# Mutating a nanobody against methionyl-tRNA formyltransferase

The target, methionyl-tRNA formyltransferase from Eubacteriales (possibly a single domain): MDFQKNEVTALRIVFMGTPEFAVPSLEMLVREGYEVVTVVTQPDKPKGRGKKTAMPPVKEFAIKNNIEVLQPSKVKTPEFVNAIRDLKPDLLVTAAYGKILPQDVLDIPPYGA

The starting nanobody: QVQLQESGGGLVQAGGSLKLSCTASGLVDGIEAMGWFRQIARKKREFVASIDVKDSSTNYLDSVKGRFIISRDDAKNTLYLQMNSLKPEDTAVYYCAAEVEVDDDRGIYNVIYWGQGTQVTVSS

Computed backbone of the complex, before any changes:
Amino acid sequence: MDFQKNEVTALRIVFMGTPEFAVPSLEMLVREGYEVVTVVTQPDKPKGRGKKTAMPPVKEFAIKNNIEVLQPSKVKTPEFVNAIRDLKPDLLVTAAYGKILPQDVLDIPPYGA
Amino acid sequence: QVQLQESGGGLVQAGGSLKLSCTASGLVDGIEAMGWFRQIARKKREFVASIDVKDSSTNYLDSVKGRFIISRDDAKNTLYLQMNSLKPEDTAVYYCAAEVEVDDDRGIYNVIYWGQGTQVTVSS
């Protein structure tokens, strides 16, 4: 046995991303058996001429895969920092999230962001 | 789409002051927030300060609170960082960043644009 999958998949991952082209990264993590404990994505936004609210593609994927979703309107607040800290992430994985994150958030996971 | 040009870096004695500027050009209407990051030698790029375009709310790295002041001139699309009481550990390349909402054929999403950086050196 040259590799133990359970050692890698025990890491608690918070994934941050929004558009359709971020979904393949999240899908790979889920397919490979990583524990994605929460997905952080942008709030639902109006789309098209009808101004109907649409969920981000990353949120849509997370719902289909029963992954908890967090959609903060503000990421530079103690409330958001504490929310991420309470998830006890080992790693933050960002793919096209597009919000400036404060250092307090980036320092939370021991294996980095 | 958005181009960021920093200026105002240089050499300064400890305890001194510098004011950095960052002018945004291109499709600037989508800018929702701007900020400053810095790269200290042999360390990761770290957040310094940010300002929200809509409500002008600000956030600061704890170690710069009370010494650095971020501000923005909406008419000039220019971001500033007033850096006071500078310390040798503030020596870094400072980068301007802009958080931009993009609406293209992939839909609506956010992207961060970066400037090329400006060197700040604080001598002891």
């Amino acid at each position: 046995m040259d590799f133990q999958k359970n050692e890698v998949t025990a890491l608690r991952i918070v994934f941050m991303g929004t558009p359709e082209f971020a979904v393949p990264s999240l899908e790979m993590l889920v397919r490979e058996g990583y524990e994605v404990v929460t997905v952080v994505t942008q709030p639902d936004k109006p789309k098209g001429r009808g101004k109907k609210t649409a969920m981000p593609p990353v949120k849509e994927f997370a719902i289909k895969n029963n992954i908890e979703v967090l959609q903060p309107s503000k990421v530079k607040t103690p409330e958001f920092v504490n929310a991420i800290r309470d998830l006890k992430p080992d790693l933050l994985v960002t793919a096209a999230y597009g919000k400036i994150l404060p250092q307090d958030v980036l320092d939370i996971p021991p294996y980095g962001a | 789409q958005v181009q960021l040009q920093e200026s105002g870096g240089g050499l300064v004695q400890a305890g001194g002051s510098l004011k950095l500027s960052c002018t945004a050009s291109g499709l600037v209407d989508g800018i929702e927030a701007m900020g400053w990051f810095r790269q200290i030698a042999r360390k990761k790029r770290e957040f310094v300060a940010s300002i929200d375009v809509k409500d002008s709310s600000t956030n600061y790295l704890d170690s710069v609170k009370g010494r650095f002041i971020i501000s923005r001139d909406d008419a000039k699309n220019t971001l500033y960082l007033q850096m006071n009481s500078l310390k040798p550990e503030d020596t870094a390349v400072y980068y301007c960043a802009a958080e931009v909402e993009v609406d293209d054929d992939r839909g609506i999403y956010n992207v961060i644009y970066w400037g090329q950086g400006t060197q700040v050196t604080v001598s002891s």

The site consists mostly of target loops, including lysines K45 and K76 and the stretch from G98 to Q103. The binder meets it with CDR3 and framework residues. Numbering runs sequentially along each chain, without an antibody scheme.

All structures and outcomes here come from computation, and no affinity is measured. Each design is made from, and compared with, the best so far, called the incumbent.

## Y109S

What does shrinking this CDR3 tyrosine to serine do?

Result: The design is predicted to bind worse. Y109 packs against target P19, which serine is probably too short to cover, though the variant has no reliable pose to confirm this.

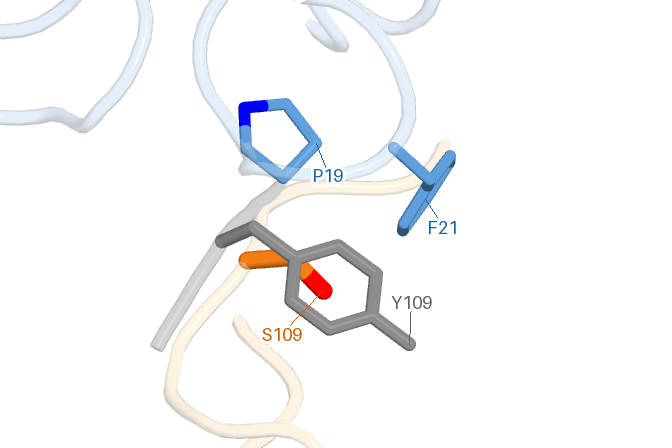
Y109S overlaid on the earlier pose near target P19 and F21, with the old side chain gray, the new orange and the target blue. Dashes in these pictures mark polar contacts in a single prediction; a bond that most other predictions lack is treated as absent in the text.

## I112W

How does tryptophan fare at CDR3 position 112?

Result: It is predicted to be strongly deleterious. I112 lies against target G98, K99 and I100. The variant cannot be placed confidently, but the bulky indole plausibly crowds that loop.

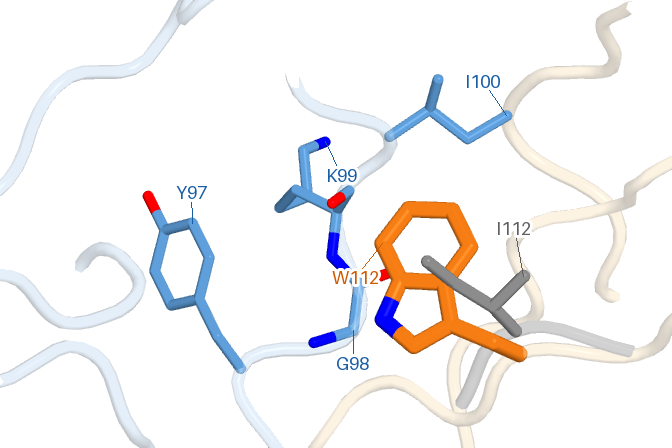
I112W overlaid on the earlier pose beside target Y97, G98, K99 and I100.

## E32S and Y109H

What follows from serine in CDR1 and histidine in CDR3?

Result: Predicted binding is far worse. In the incumbent, E32 grazes target K99 and Y109 rests on target P19. With no dependable new pose, the lost charge and smaller ring are both suspects.

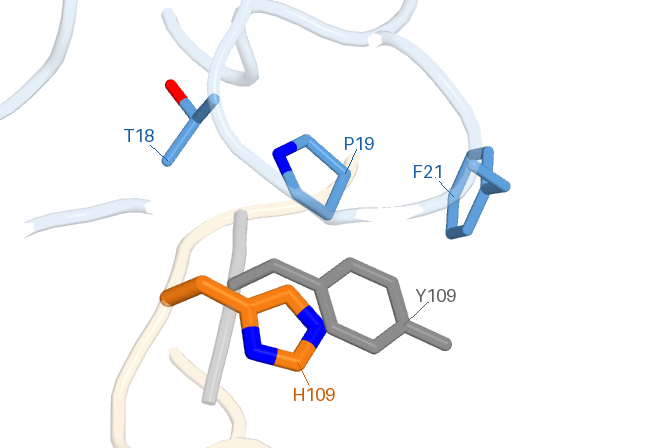
Y109H with target T18, P19 and F21.

## N59L

What happens when this CDR2 asparagine becomes leucine?

Result: The design is predicted to bind better and becomes the incumbent. N59 hardly reaches target K76, whereas leucine packs against both K76 and P102. A lysine's hydrocarbon stem and a proline ring likely suit a nonpolar neighbor.

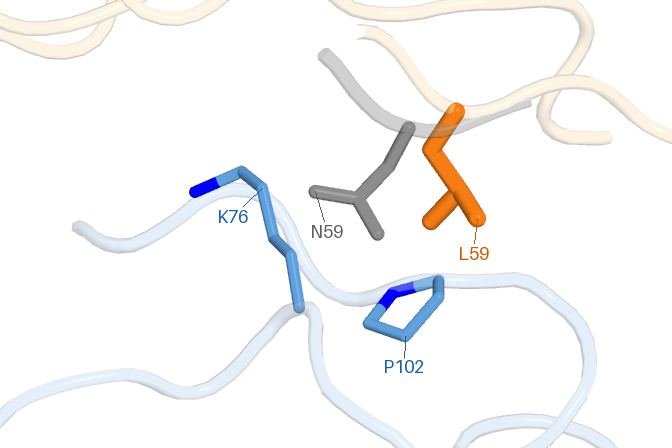
N59L with target K76 and P102.

## M34I and E99Q

How do isoleucine in CDR1 and glutamine in CDR3 fare together?

Result: The pair is predicted to be highly deleterious. M34 only brushes target I100, but E99 forms salt bridges with target K76 and K99 and hydrogen-bonds to the I100 backbone. Removing its charge is the likelier cause, although the variant's pose is uncertain and neither mutation is isolated.

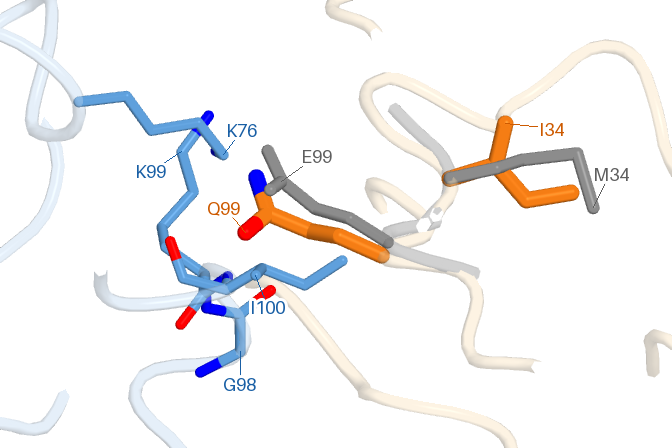
E99Q and M34I overlaid on the earlier pose near target K76, G98, K99 and I100.

## A97V and R106H

What do valine and histidine do at these CDR3 positions?

Result: Together they are predicted to be beneficial, and both carry forward. V97 packs on target I100, which alanine scarcely reaches. R106 has no stable contact, while H106 lies against target E20 and F21 and hydrogen-bonds to E20. Either mutation could supply the gain.

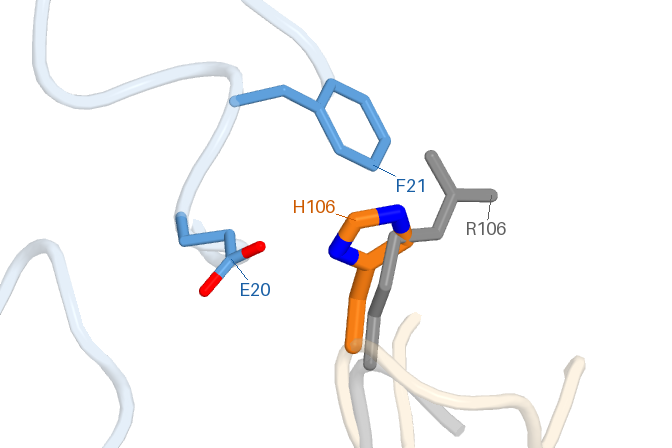
R106H with target E20 and F21.

## A33I and E101D

What comes of enlarging a CDR1 alanine and shortening a CDR3 glutamate?

Result: The design is predicted to bind much worse. A33 sits at the edge of target I100, and E101 pairs with target K45. Aspartate may fall short of that lysine, or isoleucine may fit poorly; no trustworthy pose settles it.

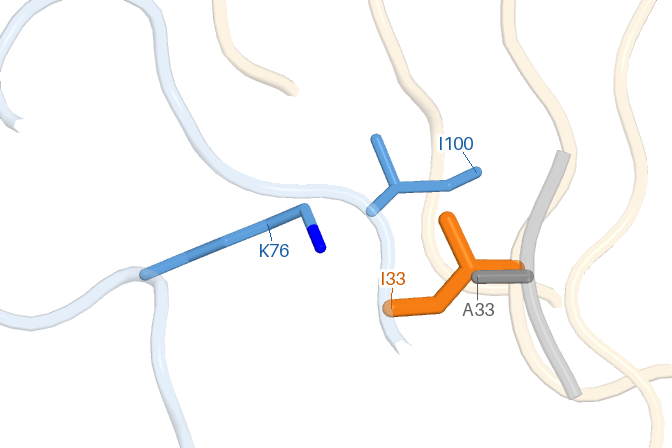
A33I with target K76 and I100.

## D103E and V111D

How does the binder respond to these acidic substitutions in CDR3?

Result: It is predicted to bind worse. Binder position 103 still lacks a stable contact, and 111 still only skims target G98. Binder N110 even gains packing on target Q42 and a hydrogen bond to K45, so the contacts do not explain the decline.

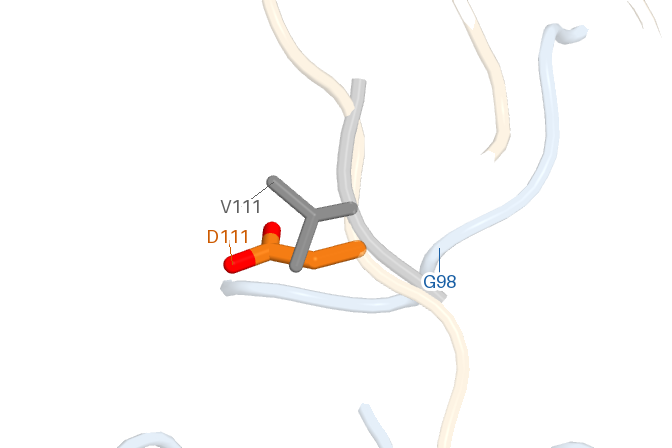
V111D with target G98.

## A33I and I108F

What if CDR1's A33I comes with phenylalanine in CDR3?

Result: The combination is predicted to be strongly deleterious, and its pose is unresolved. I108 packs along target K45, where a ring may be awkward. A33I, beside target I100, appears in both this pair and an earlier losing one, making it suspect too.

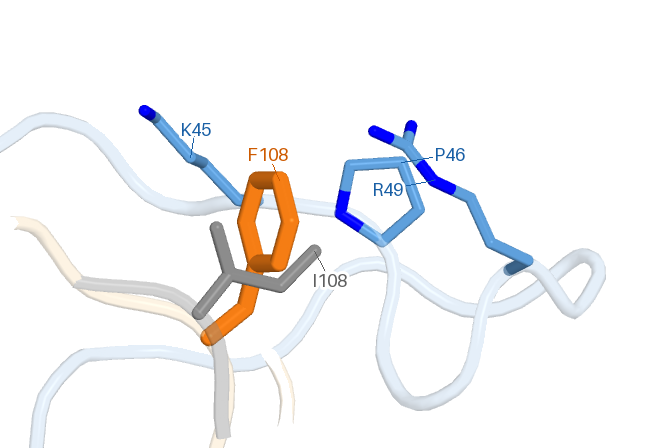
I108F with target K45, P46 and R49.

## N110Y

What is the effect of tyrosine at CDR3 position 110?

Result: Binding is predicted to be far worse. N110 nestles against target G98 and K99. No reliable pose emerges for tyrosine, whose ring may be too large so close to the backbone.

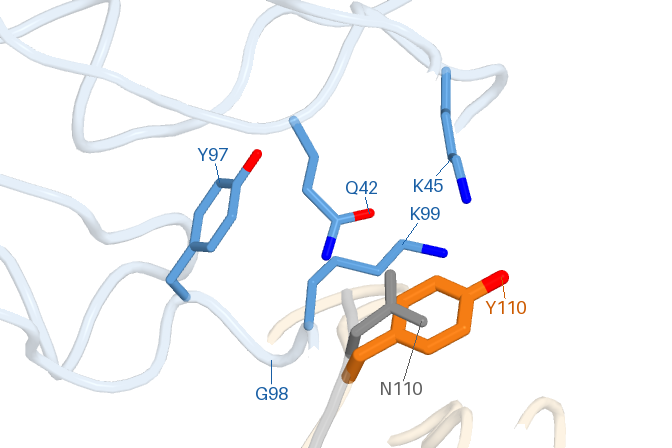
N110Y with target Q42, K45, Y97, G98 and K99.

## A33D

How does aspartate fare at this CDR1 position?

Result: It is predicted to be beneficial, giving a new incumbent. Where alanine barely meets target I100, D33 packs against it and forms a salt bridge with target K76. Binder E99 loses its bridge to K76, and binder E32 loses one to target K99, suggesting that where an acid sits matters.

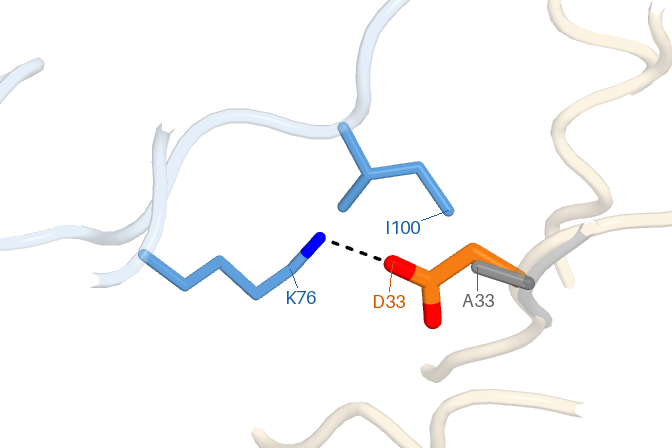
A33D with target K76 and I100.

## Y109F and I112F

What does phenylalanine do at both these CDR3 positions?

Result: The design is predicted to bind far worse and has no settled pose. Y109 covers target T18, P19 and F21, and I112 lines target G98 to I100. Crowding at 112 would echo the tryptophan result, but losing the tyrosine hydroxyl may also matter.

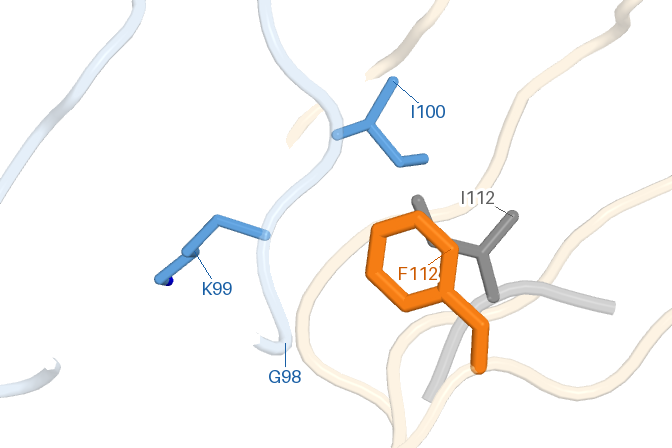
I112F with target G98, K99 and I100.

## V97I and I112V

What if CDR3 gains a carbon at 97 and loses one at 112?

Result: The exchange is predicted to be highly deleterious. I97 keeps contact with target I100, but V112 retains only G98 and K99, and framework F37 also loses I100. Poorer packing around I100 may outweigh a new contact between binder N110 and target Q42.

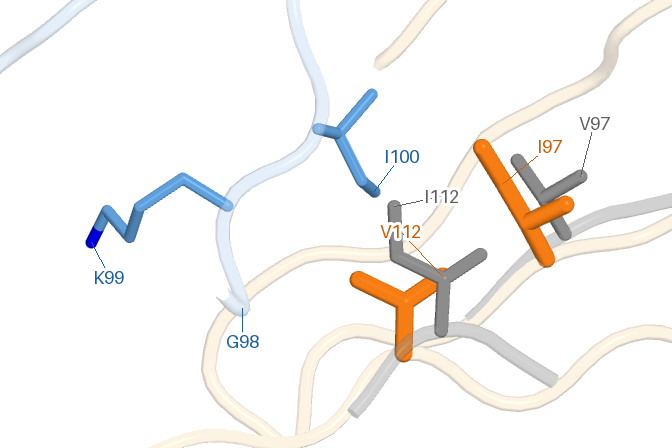
I112V and V97I with target G98, K99 and I100.

## I112N

What does a polar amide do at CDR3 position 112?

Result: It is predicted to be roughly neutral, so the incumbent stays. N112 gives up packing on target K99 and I100 but keeps G98 and hydrogen-bonds to its backbone. Binder N110 adds a hydrogen bond to target Q42. These polar contacts apparently offset the lost packing.

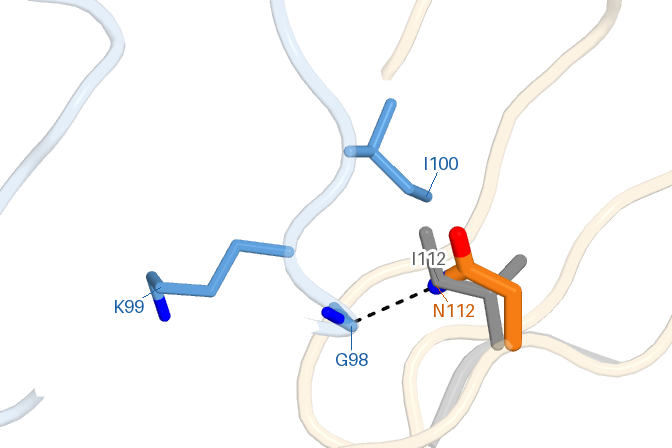
I112N with target G98, K99 and I100.

## D33F and L59D

How do phenylalanine in CDR1 and aspartate in CDR2 fare?

Result: The design is predicted to bind much worse. F33 touches target K76 but loses the salt bridge and target I100. D59 keeps target P102 and hydrogen-bonds to the Q103 backbone, yet leaves K76. Binder F47 loses its P102 packing and Q103 hydrogen bond, and binder V97 loses I100. E99 regains its bridge to target K76, seemingly too little compensation.

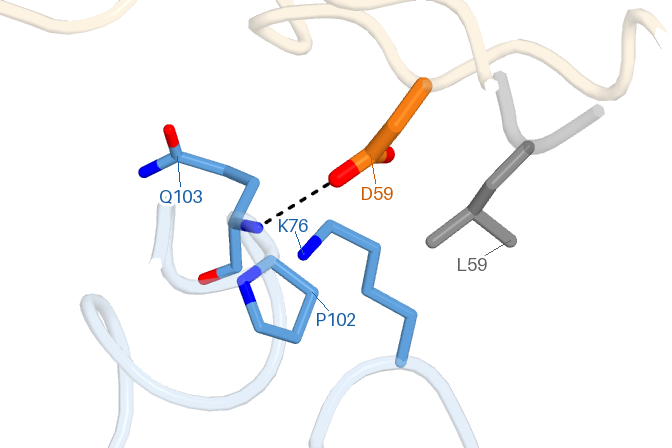
L59D with target K76, P102 and Q103.

## D33S and E99R

What follows from serine in CDR1 and arginine in CDR3?

Result: The pair is predicted to be severely deleterious. D33 and E99 bridge to target K76 and K99, respectively. The new pose is uncertain, but removing both acids and adding a positive charge near lysines plausibly turns attraction into repulsion.

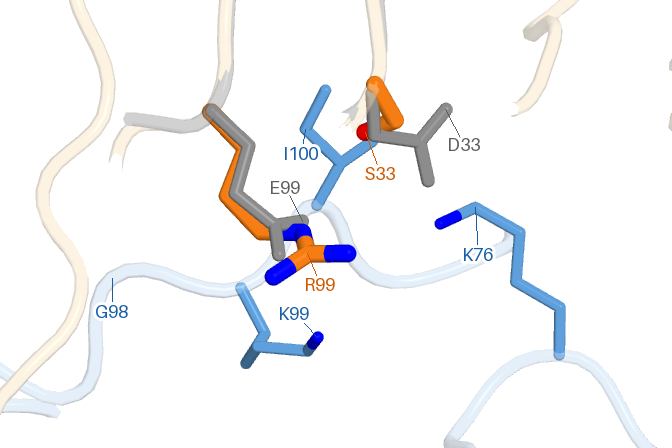
E99R and D33S overlaid on the earlier pose near target K76, G98, K99 and I100.

## I108V and I112L

What do valine and leucine do in place of these CDR3 isoleucines?

Result: The design is predicted to bind better, and both mutations are kept. V108 still packs on target K45, and L112 on target G98, K99 and I100. The unchanged contacts neither explain the gain nor single out a mutation.

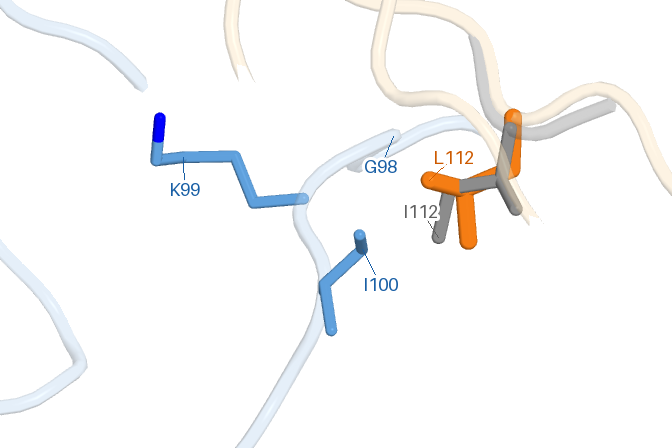
I112L with target G98, K99 and I100.

## The best design

The final incumbent: QVQLQESGGGLVQAGGSLKLSCTASGLVDGIEDMGWFRQIARKKREFVASIDVKDSSTLYLDSVKGRFIISRDDAKNTLYLQMNSLKPEDTAVYYCVAEVEVDDDHGVYNVLYWGQGTQVTVSS

It carries A33D, N59L, A97V, R106H, I108V and I112L. Its modelled interface is confident, and it is predicted to bind far better than the start.

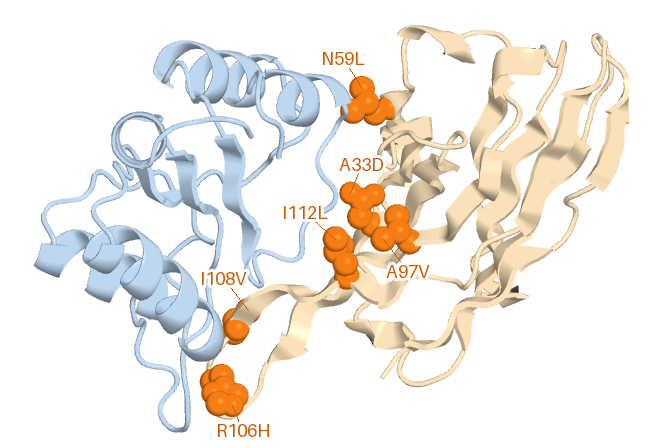
The final complex, with target pale blue, binder pale orange and side chains that differ from the start as orange spheres.

## What this target wants

The predictions favor nonpolar packing around target I100, supplied by binder F37, F47, V97 and L112, with L59 against target K76 and P102. They also favor acids facing the target's lysines: D33 for K76, E99 for K99 and E101 for K45. Evidence for the two glutamates comes only from paired mutations.

Elsewhere, the favored design keeps Y109 over target T18, P19 and F21, H106 against F21, V108 along K45 and the compact N110 beside G98. Binder position 112 appears to suit a medium side chain: leucine, isoleucine or a hydrogen-bonding asparagine.

The predictions argue against aromatic rings at binder 110 and 112 and serine at 109. More tentatively, they disfavor bulky nonpolar residues at 33 and removing or reversing the charge at 99.